Student: What is the starting design, and how does it sit on the target?
The target, a ClpX-type ZB domain-containing protein: MKTNNEEGCGLCNATWGEYHRDIEGEDMFFCCNICADIFQNMVEEVKKRTGWNTIDRVELHGNYSSGRECTAYSGSNQFKYYFRTYGDGRMMKFEER
The starting design, an 84-residue minibinder: QERIELRRRLRRRLRRALRVLNRLKEAKAELVENGKSPETIEAVEQAFDQLFDLYHYVAENGDEDALDELEELIEKVEEVLEAL

The predicted pose of the binder on its target:
Amino acid sequence: MKTNNEEGCGLCNATWGEYHRDIEGEDMFFCCNICADIFQNMVEEVKKRTGWNTIDRVELHGNYSSGRECTAYSGSNQFKYYFRTYGDGRMMKFEER
Amino acid sequence: QERIELRRRLRRRLRRALRVLNRLKEAKAELVENGKSPETIEAVEQAFDQLFDLYHYVAENGDEDALDELEELIEKVEEVLEAL
């Protein structure tokens, strides 16, 4: 999966770390396992709400404590949302935009 | 030379912070499983949030002053964990 965080961690864009995880069939870099868990749970929530089989790209703006405004893309479709999680990746808040 | 040493310090502190963050996750899971007070669970969540925000700030900026703040916060959070 592609993101606007092109230089670093898929969730936060930090360049530190060594963590990798398969997300939607692609190997993605994350700074840590916690960011990877958050990202994966967000992806699963988007798929659940949209019914999409795949997500091609997500654009994320914000951070962990304030939450993130996002746009997910699947083909020509898009889905705008805000989300925030607890540290274990469980959704604290998820709002369609 | 100094850049290499700064990167080693960053790596050590960020790894330590990450270990403590994961311990906070485990502690919360245990507290929830054991039916502990919402106040105790909230304190653990607050400690996590503070440490995770500072972890990201240090990871993004690499500021030496921020490393000292990170170490201080790690020590405070470790005291919280020990008090559980």

Tutor: Every structure and binding effect here comes from computation, not measurement. Two binder helices lie across a site made largely of loops. On the first, L14 and R15 meet target W16, L18 touches target C32, N22 hydrogen-bonds to target N33, and K25 forms a salt bridge with target D37. On the second, F48 and F52 cover target I34 and Y64, while Y55 and H56 rest against target cysteines.

Student: Should I expect the binder edits D49E/H56Y to boost binding?

Tutor: No, expect a steep decline. On the second helix, E49 keeps the hydrogen bond to target Y64 and adds one to the backbone of target G87, while Y56 extends to Y64. But binder D53 loses its bond to target S65, and binder Y55 leaves target C31. The longer side chains may displace their neighbours, though neither can be blamed alone.

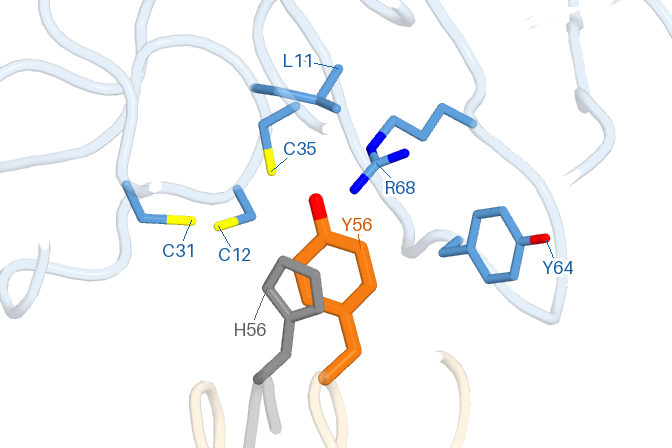
H56Y near target C12, C35 and Y64, with the old side chain gray, the new one orange and target residues blue. In every panel, a dashed line is a polar contact in that particular model; the text goes by what most predictions agree on, which may be fewer bonds.

Student: Tell me plainly whether L14M helps or harms binding.

Tutor: It harms predicted binding. Methionine still touches target W16 from the first helix, and binder A59 joins it, but binder R15 loses that ring. Perhaps the flexible chain fits less snugly than leucine.

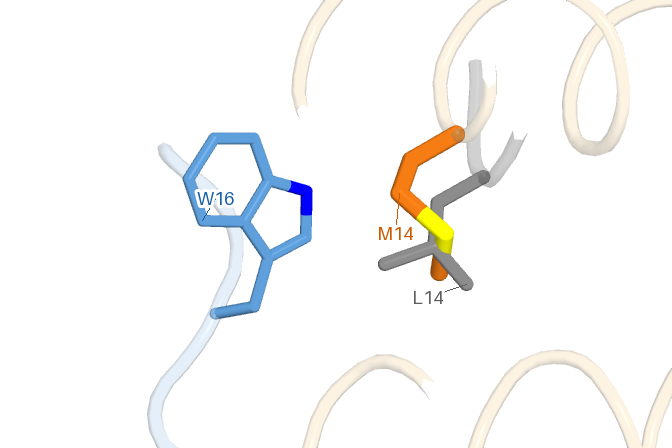
L14M beside target W16.

Student: Is the L14I variant a stronger binder than the working design?

Tutor: No, it is predicted to be weaker. The contacts shift just as with methionine. Isoleucine has leucine's size but branches closer to the backbone, which suggests that shape matters beside target W16, beyond being hydrophobic.

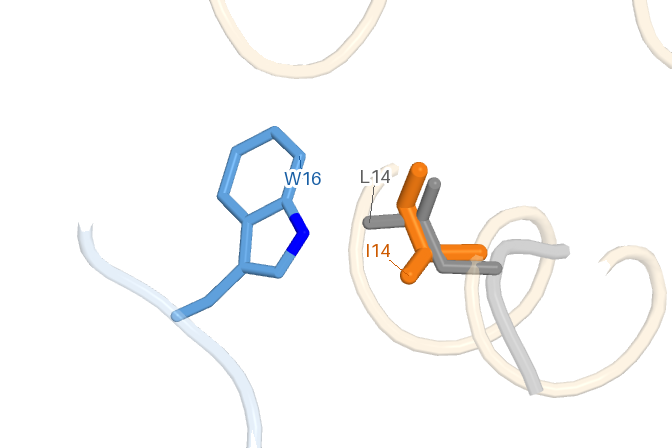
L14I next to target W16.

Student: Should I expect K28P to boost binding?

Tutor: No, a decline is likely. Binder K28 sits near target R90, another positive charge, and proline removes that pairing. But it makes no lasting contact itself, and binder K25 slips off target I34. Proline lacks a backbone amide hydrogen and probably distorts the first helix.

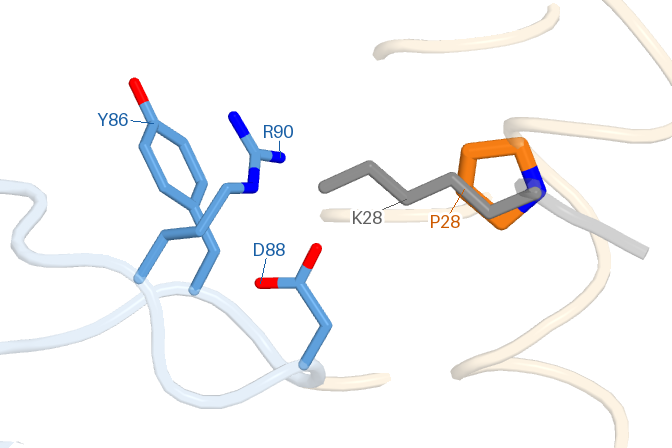
K28P with target Y86, D88 and R90.

Student: Tell me plainly whether R11Y/H56F helps or harms.

Tutor: The prediction is severe harm. Binder R11 only grazes target W16, while binder H56 lies against target C12 and C35. With both replaced by larger rings, the binder cannot be placed reliably, so no new contacts explain the loss.

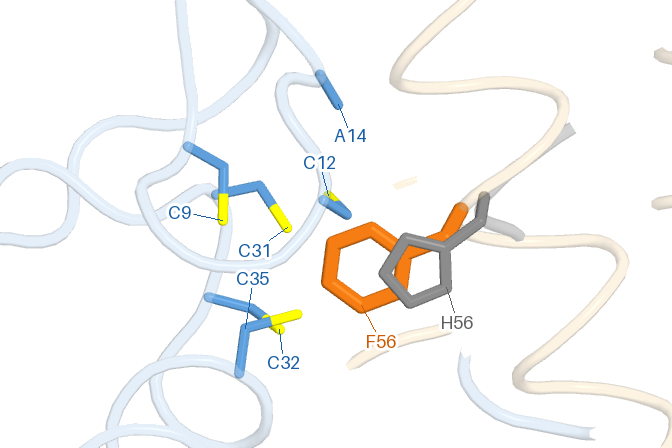
H56F, overlaid on the working design's pose, near target C12, C32 and C35.

Student: Is the R15F/E45D variant a stronger binder than the working design?

Tutor: No, the two are modelled as about equivalent. Binder F15 still leans on target W16 but gives up arginine's salt bridge with target E18. On the second helix, the shorter D45 hardly reaches target Y86. Either those interactions count for little or the edits offset each other. We keep the starting design.

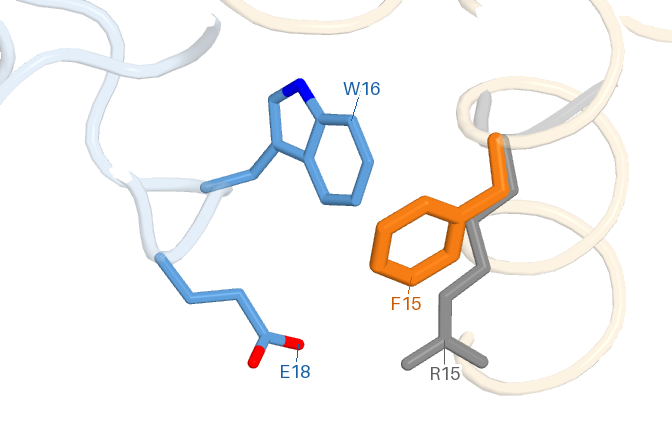
R15F beside target W16 and E18.

Student: Should I expect E60H to boost binding?

Tutor: Yes, a boost is likely. On the second helix, glutamate only brushes target C12 and A14. Histidine hydrogen-bonds to the C12 backbone and rests against A14, so a compact ring with polar nitrogens seems to suit this loop. Binder L18 also gains target W16, while binder H56 lets go of target C35. E60H is carried into the working design.

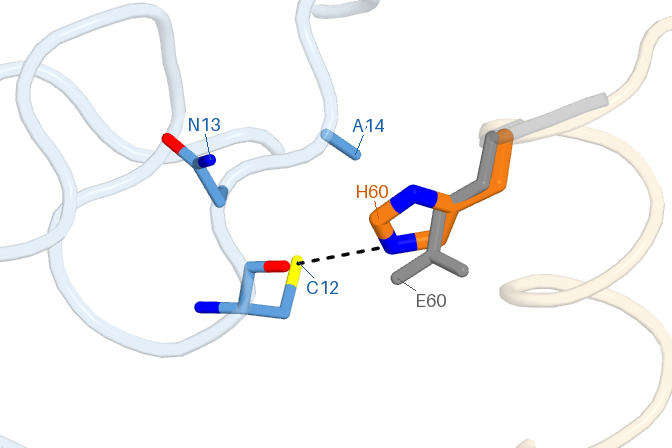
E60H with target C12, N13 and A14.

Student: Does L18F/Y55R help or harm, plainly put?

Tutor: It harms predicted binding badly. Binder L18 and Y55 both touch target W16 and C32, from opposite helices, and the variant has no dependable placement. Extra bulk and a new charge may disrupt this largely nonpolar patch, but their effects cannot be separated.

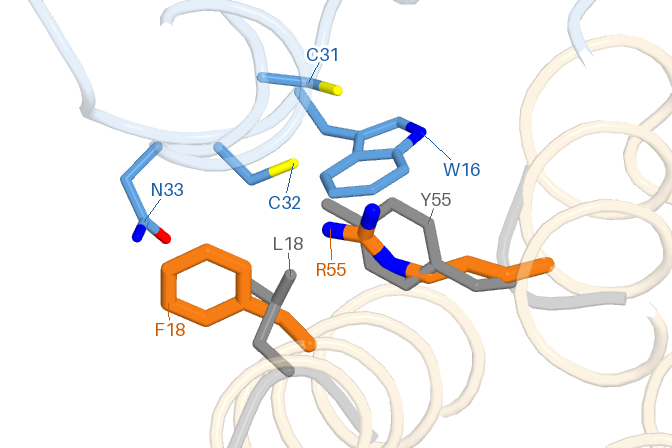
L18F/Y55R near target W16, C31, C32 and N33.

Student: Is the F48L/A59P variant stronger than the working design?

Tutor: No, it is expected to be far weaker. Binder F48 spans target I34, Y64 and G87, whereas leucine keeps only G87. Binder P59 moves against target W16, but binder R15 and L18 lose it. Reduced hydrophobic cover and a proline straining the second helix could both contribute.

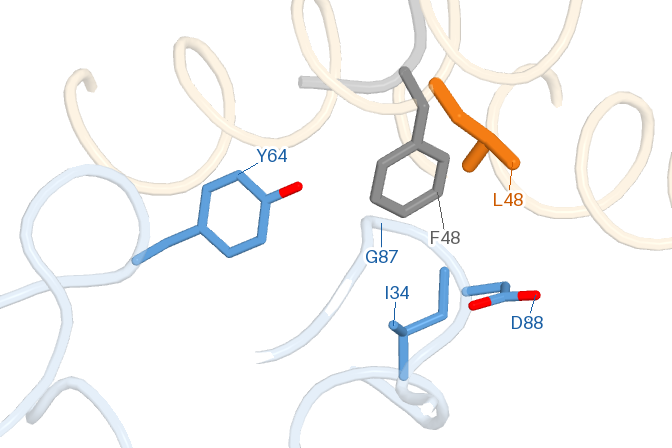
F48L with target I34, Y64 and G87.

Student: Should I expect L14W to boost binding?

Tutor: No, expect a decline. Tryptophan lies against target G17 instead of W16. Binder L10 and the backbone of binder A59 pick up W16, but binder R15, L18 and Y55 all lose it. The large ring seems to rearrange a patch that leucine already fits.

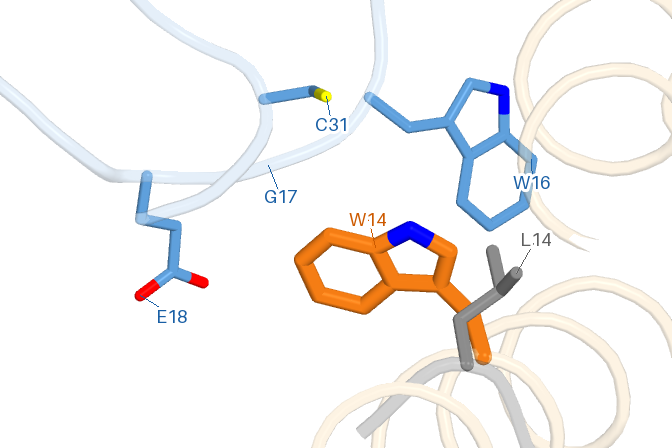
L14W near target W16, G17 and E18.

Student: Tell me plainly what R11E/L14F does to binding.

Tutor: It does great harm in the model. Binder F14 keeps target W16, but binder Y55 loses target C31, and position 11 gives up its faint touch on target W16 and E18. A negative charge near E18 may be unwelcome, as may a ring at 14, though these modest contact changes don't explain so large a drop.

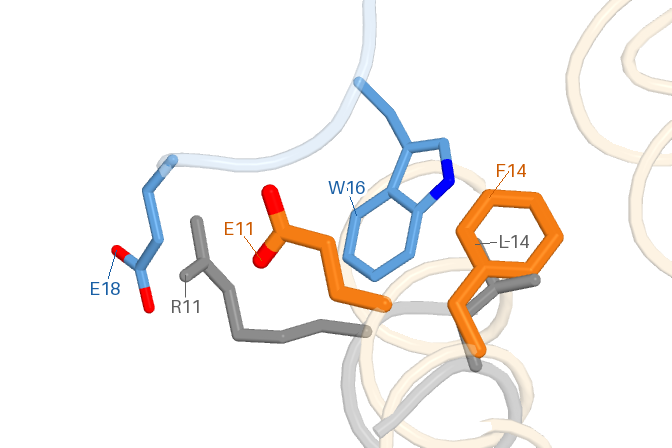
R11E/L14F beside target W16 and E18.

Student: Is the L18F/F52W variant a stronger binder than the working design?

Tutor: No, it is predicted to be much weaker, and where it sits is uncertain. Binder L18 meets target W16 and C32, and binder F52 covers target I34, I38 and Y64. Enlarging both may overfill the middle of the interface.

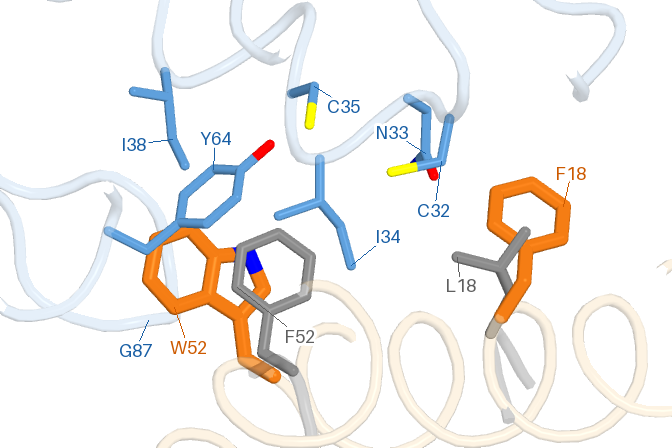
L18F/F52W near target C32, I34, I38 and Y64.

Student: Should I expect L14M/N22Q to boost binding?

Tutor: No, a decline is likely. Binder M14 holds target W16 while binder R15 again loses it. On the same helix, the longer Q22 reduces the hydrogen bond with target N33 to a glancing contact. L14M is unfavorable by itself, so the cost of N22Q is unclear.

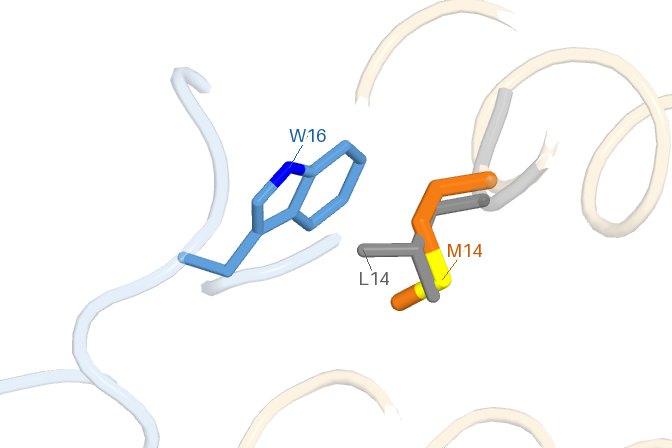
L14M against target W16.

Student: Tell me plainly whether L10V/K25R helps or harms.

Tutor: It helps predicted binding. Binder R25 keeps the salt bridge with target D37 and the contacts with target I34 and G87, and trades a touch on target D88 for a hydrogen bond to the G87 backbone. Arginine's broad tip can serve a carboxylate and a carbonyl together. Binder L18 shifts from target W16 to I34, which binder N22 also reaches. Position 10 makes no steady contact before or after, so K25R is the likelier cause, though it is never tried alone. Both edits join E60H in the working design.

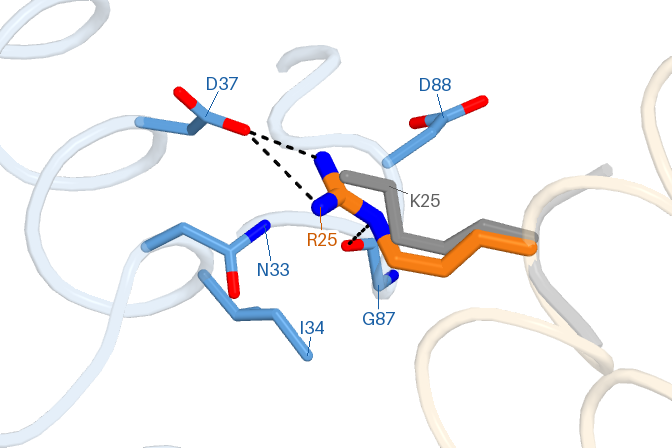
K25R with target I34, D37, G87 and D88.

Student: Does L21F/E45R make a stronger binder than the working design?

Tutor: No, a far weaker one by prediction. Binder F21 presses on target I34, which leucine only skims here, but binder L18 and N22 lose I34, perhaps crowded out. Binder R45 still meets target Y86, although the charge reversal could carry its own cost.

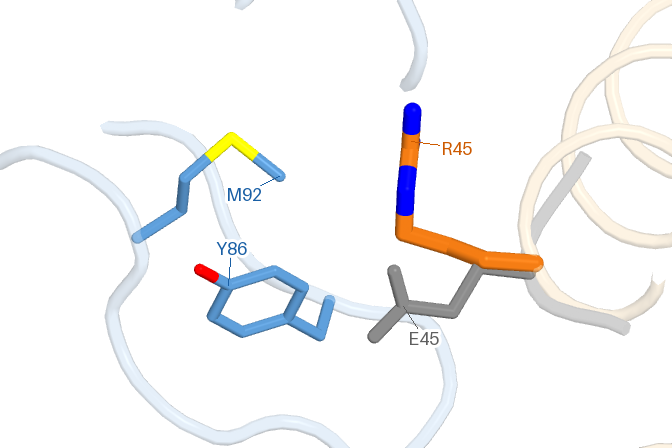
E45R near target Y86 and M92.

Student: Should I expect Y55H to boost binding?

Tutor: No, expect little change. The smaller ring keeps target W16 but leaves target C31 and C32, while binder F52 gains target I38. Binder R15 loses W16 here too, so that loss alone is a poor explanation for the position 14 results. Y55 stays.

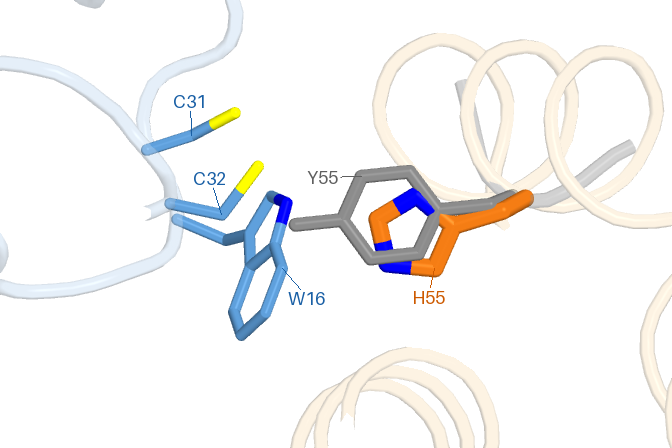
Y55H with target W16, C31 and C32.

Student: Plainly, does D53E help or harm?

Tutor: Neither, really, in the prediction. On the second helix, aspartate hydrogen-bonds to target S65, while the longer glutamate scarcely meets it. That bond seems to add little, perhaps because water can replace it. D53 stays.

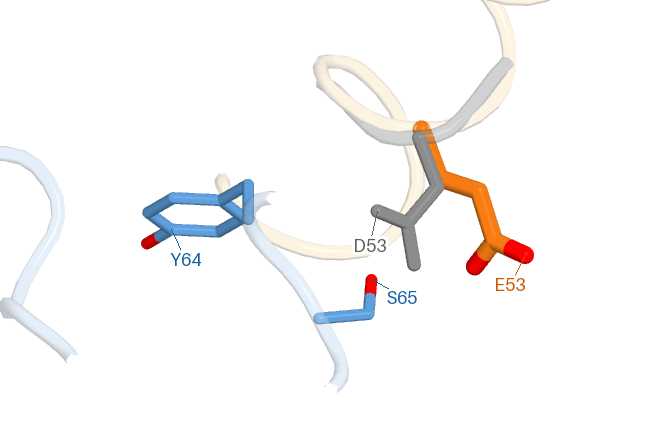
D53E beside target Y64 and S65.

Student: Is the L18F/H56E variant a stronger binder than the working design?

Tutor: No, it is computed to be far weaker. Binder F18 keeps target C32 but swaps target I34 for the polar N33. Binder E56 keeps target C12 and forms a salt bridge with target R68, and binder D49 gains one with target R84. Meanwhile binder K28 loses a bridge with target D88, and binder R15 leaves target W16. The new charge pairs may not repay a poorer hydrophobic fit, but neither edit is isolated.

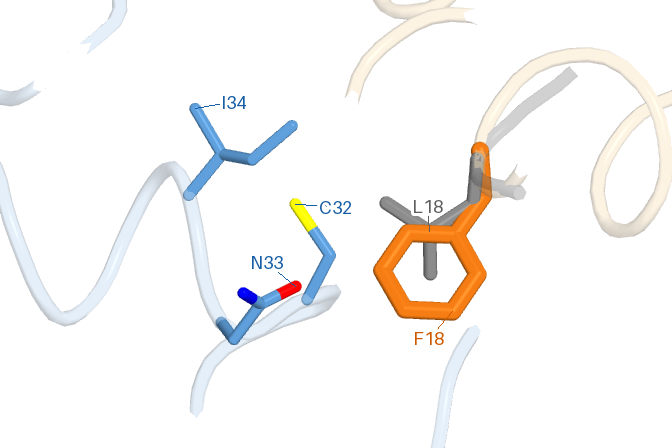
L18F near target C32, N33 and I34.

Student: Which design comes out best overall?

Tutor: The one carrying L10V/K25R/E60H. It is predicted to bind far better than the start, with a confidently modelled interface.
Its sequence: QERIELRRRVRRRLRRALRVLNRLREAKAELVENGKSPETIEAVEQAFDQLFDLYHYVAHNGDEDALDELEELIEKVEEVLEAL

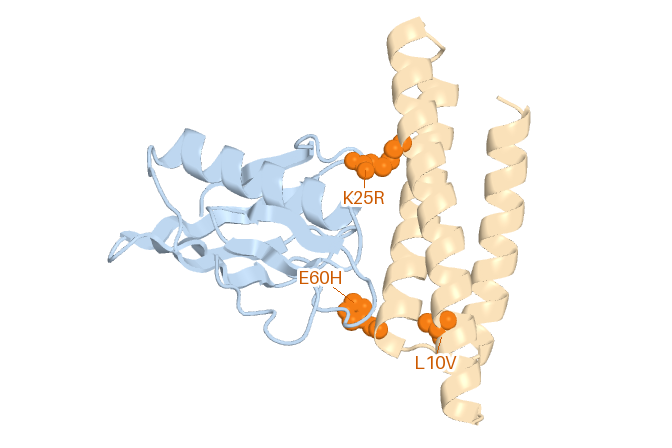
The final complex, with the target pale blue, the binder pale orange and the side chains that differ from the start as orange spheres.

Student: So what does this target want from a binder?

Tutor: The predictions favor a close hydrophobic fit bordered by polar contacts. Binder L18, F48 and F52 cover target I34 and its surroundings. Beside target W16, leucine at binder position 14 beats methionine, isoleucine and tryptophan, while position 55 accepts tyrosine or histidine. Both improved designs add a hydrogen bond to a target loop backbone: histidine at binder 60 reaches C12, and arginine at binder 25 reaches G87 while pairing with D37. Binder N22 and D49 supply bonds to target N33 and Y64, whereas binder positions 15, 45 and 53 appear more forgiving.

The predictions argue against proline in the contacting helices, extra bulk at binder 18, 21 or 52, and replacing binder H56. Apart from K28P, those warnings come from paired edits, so they are less certain than the preference for leucine at 14.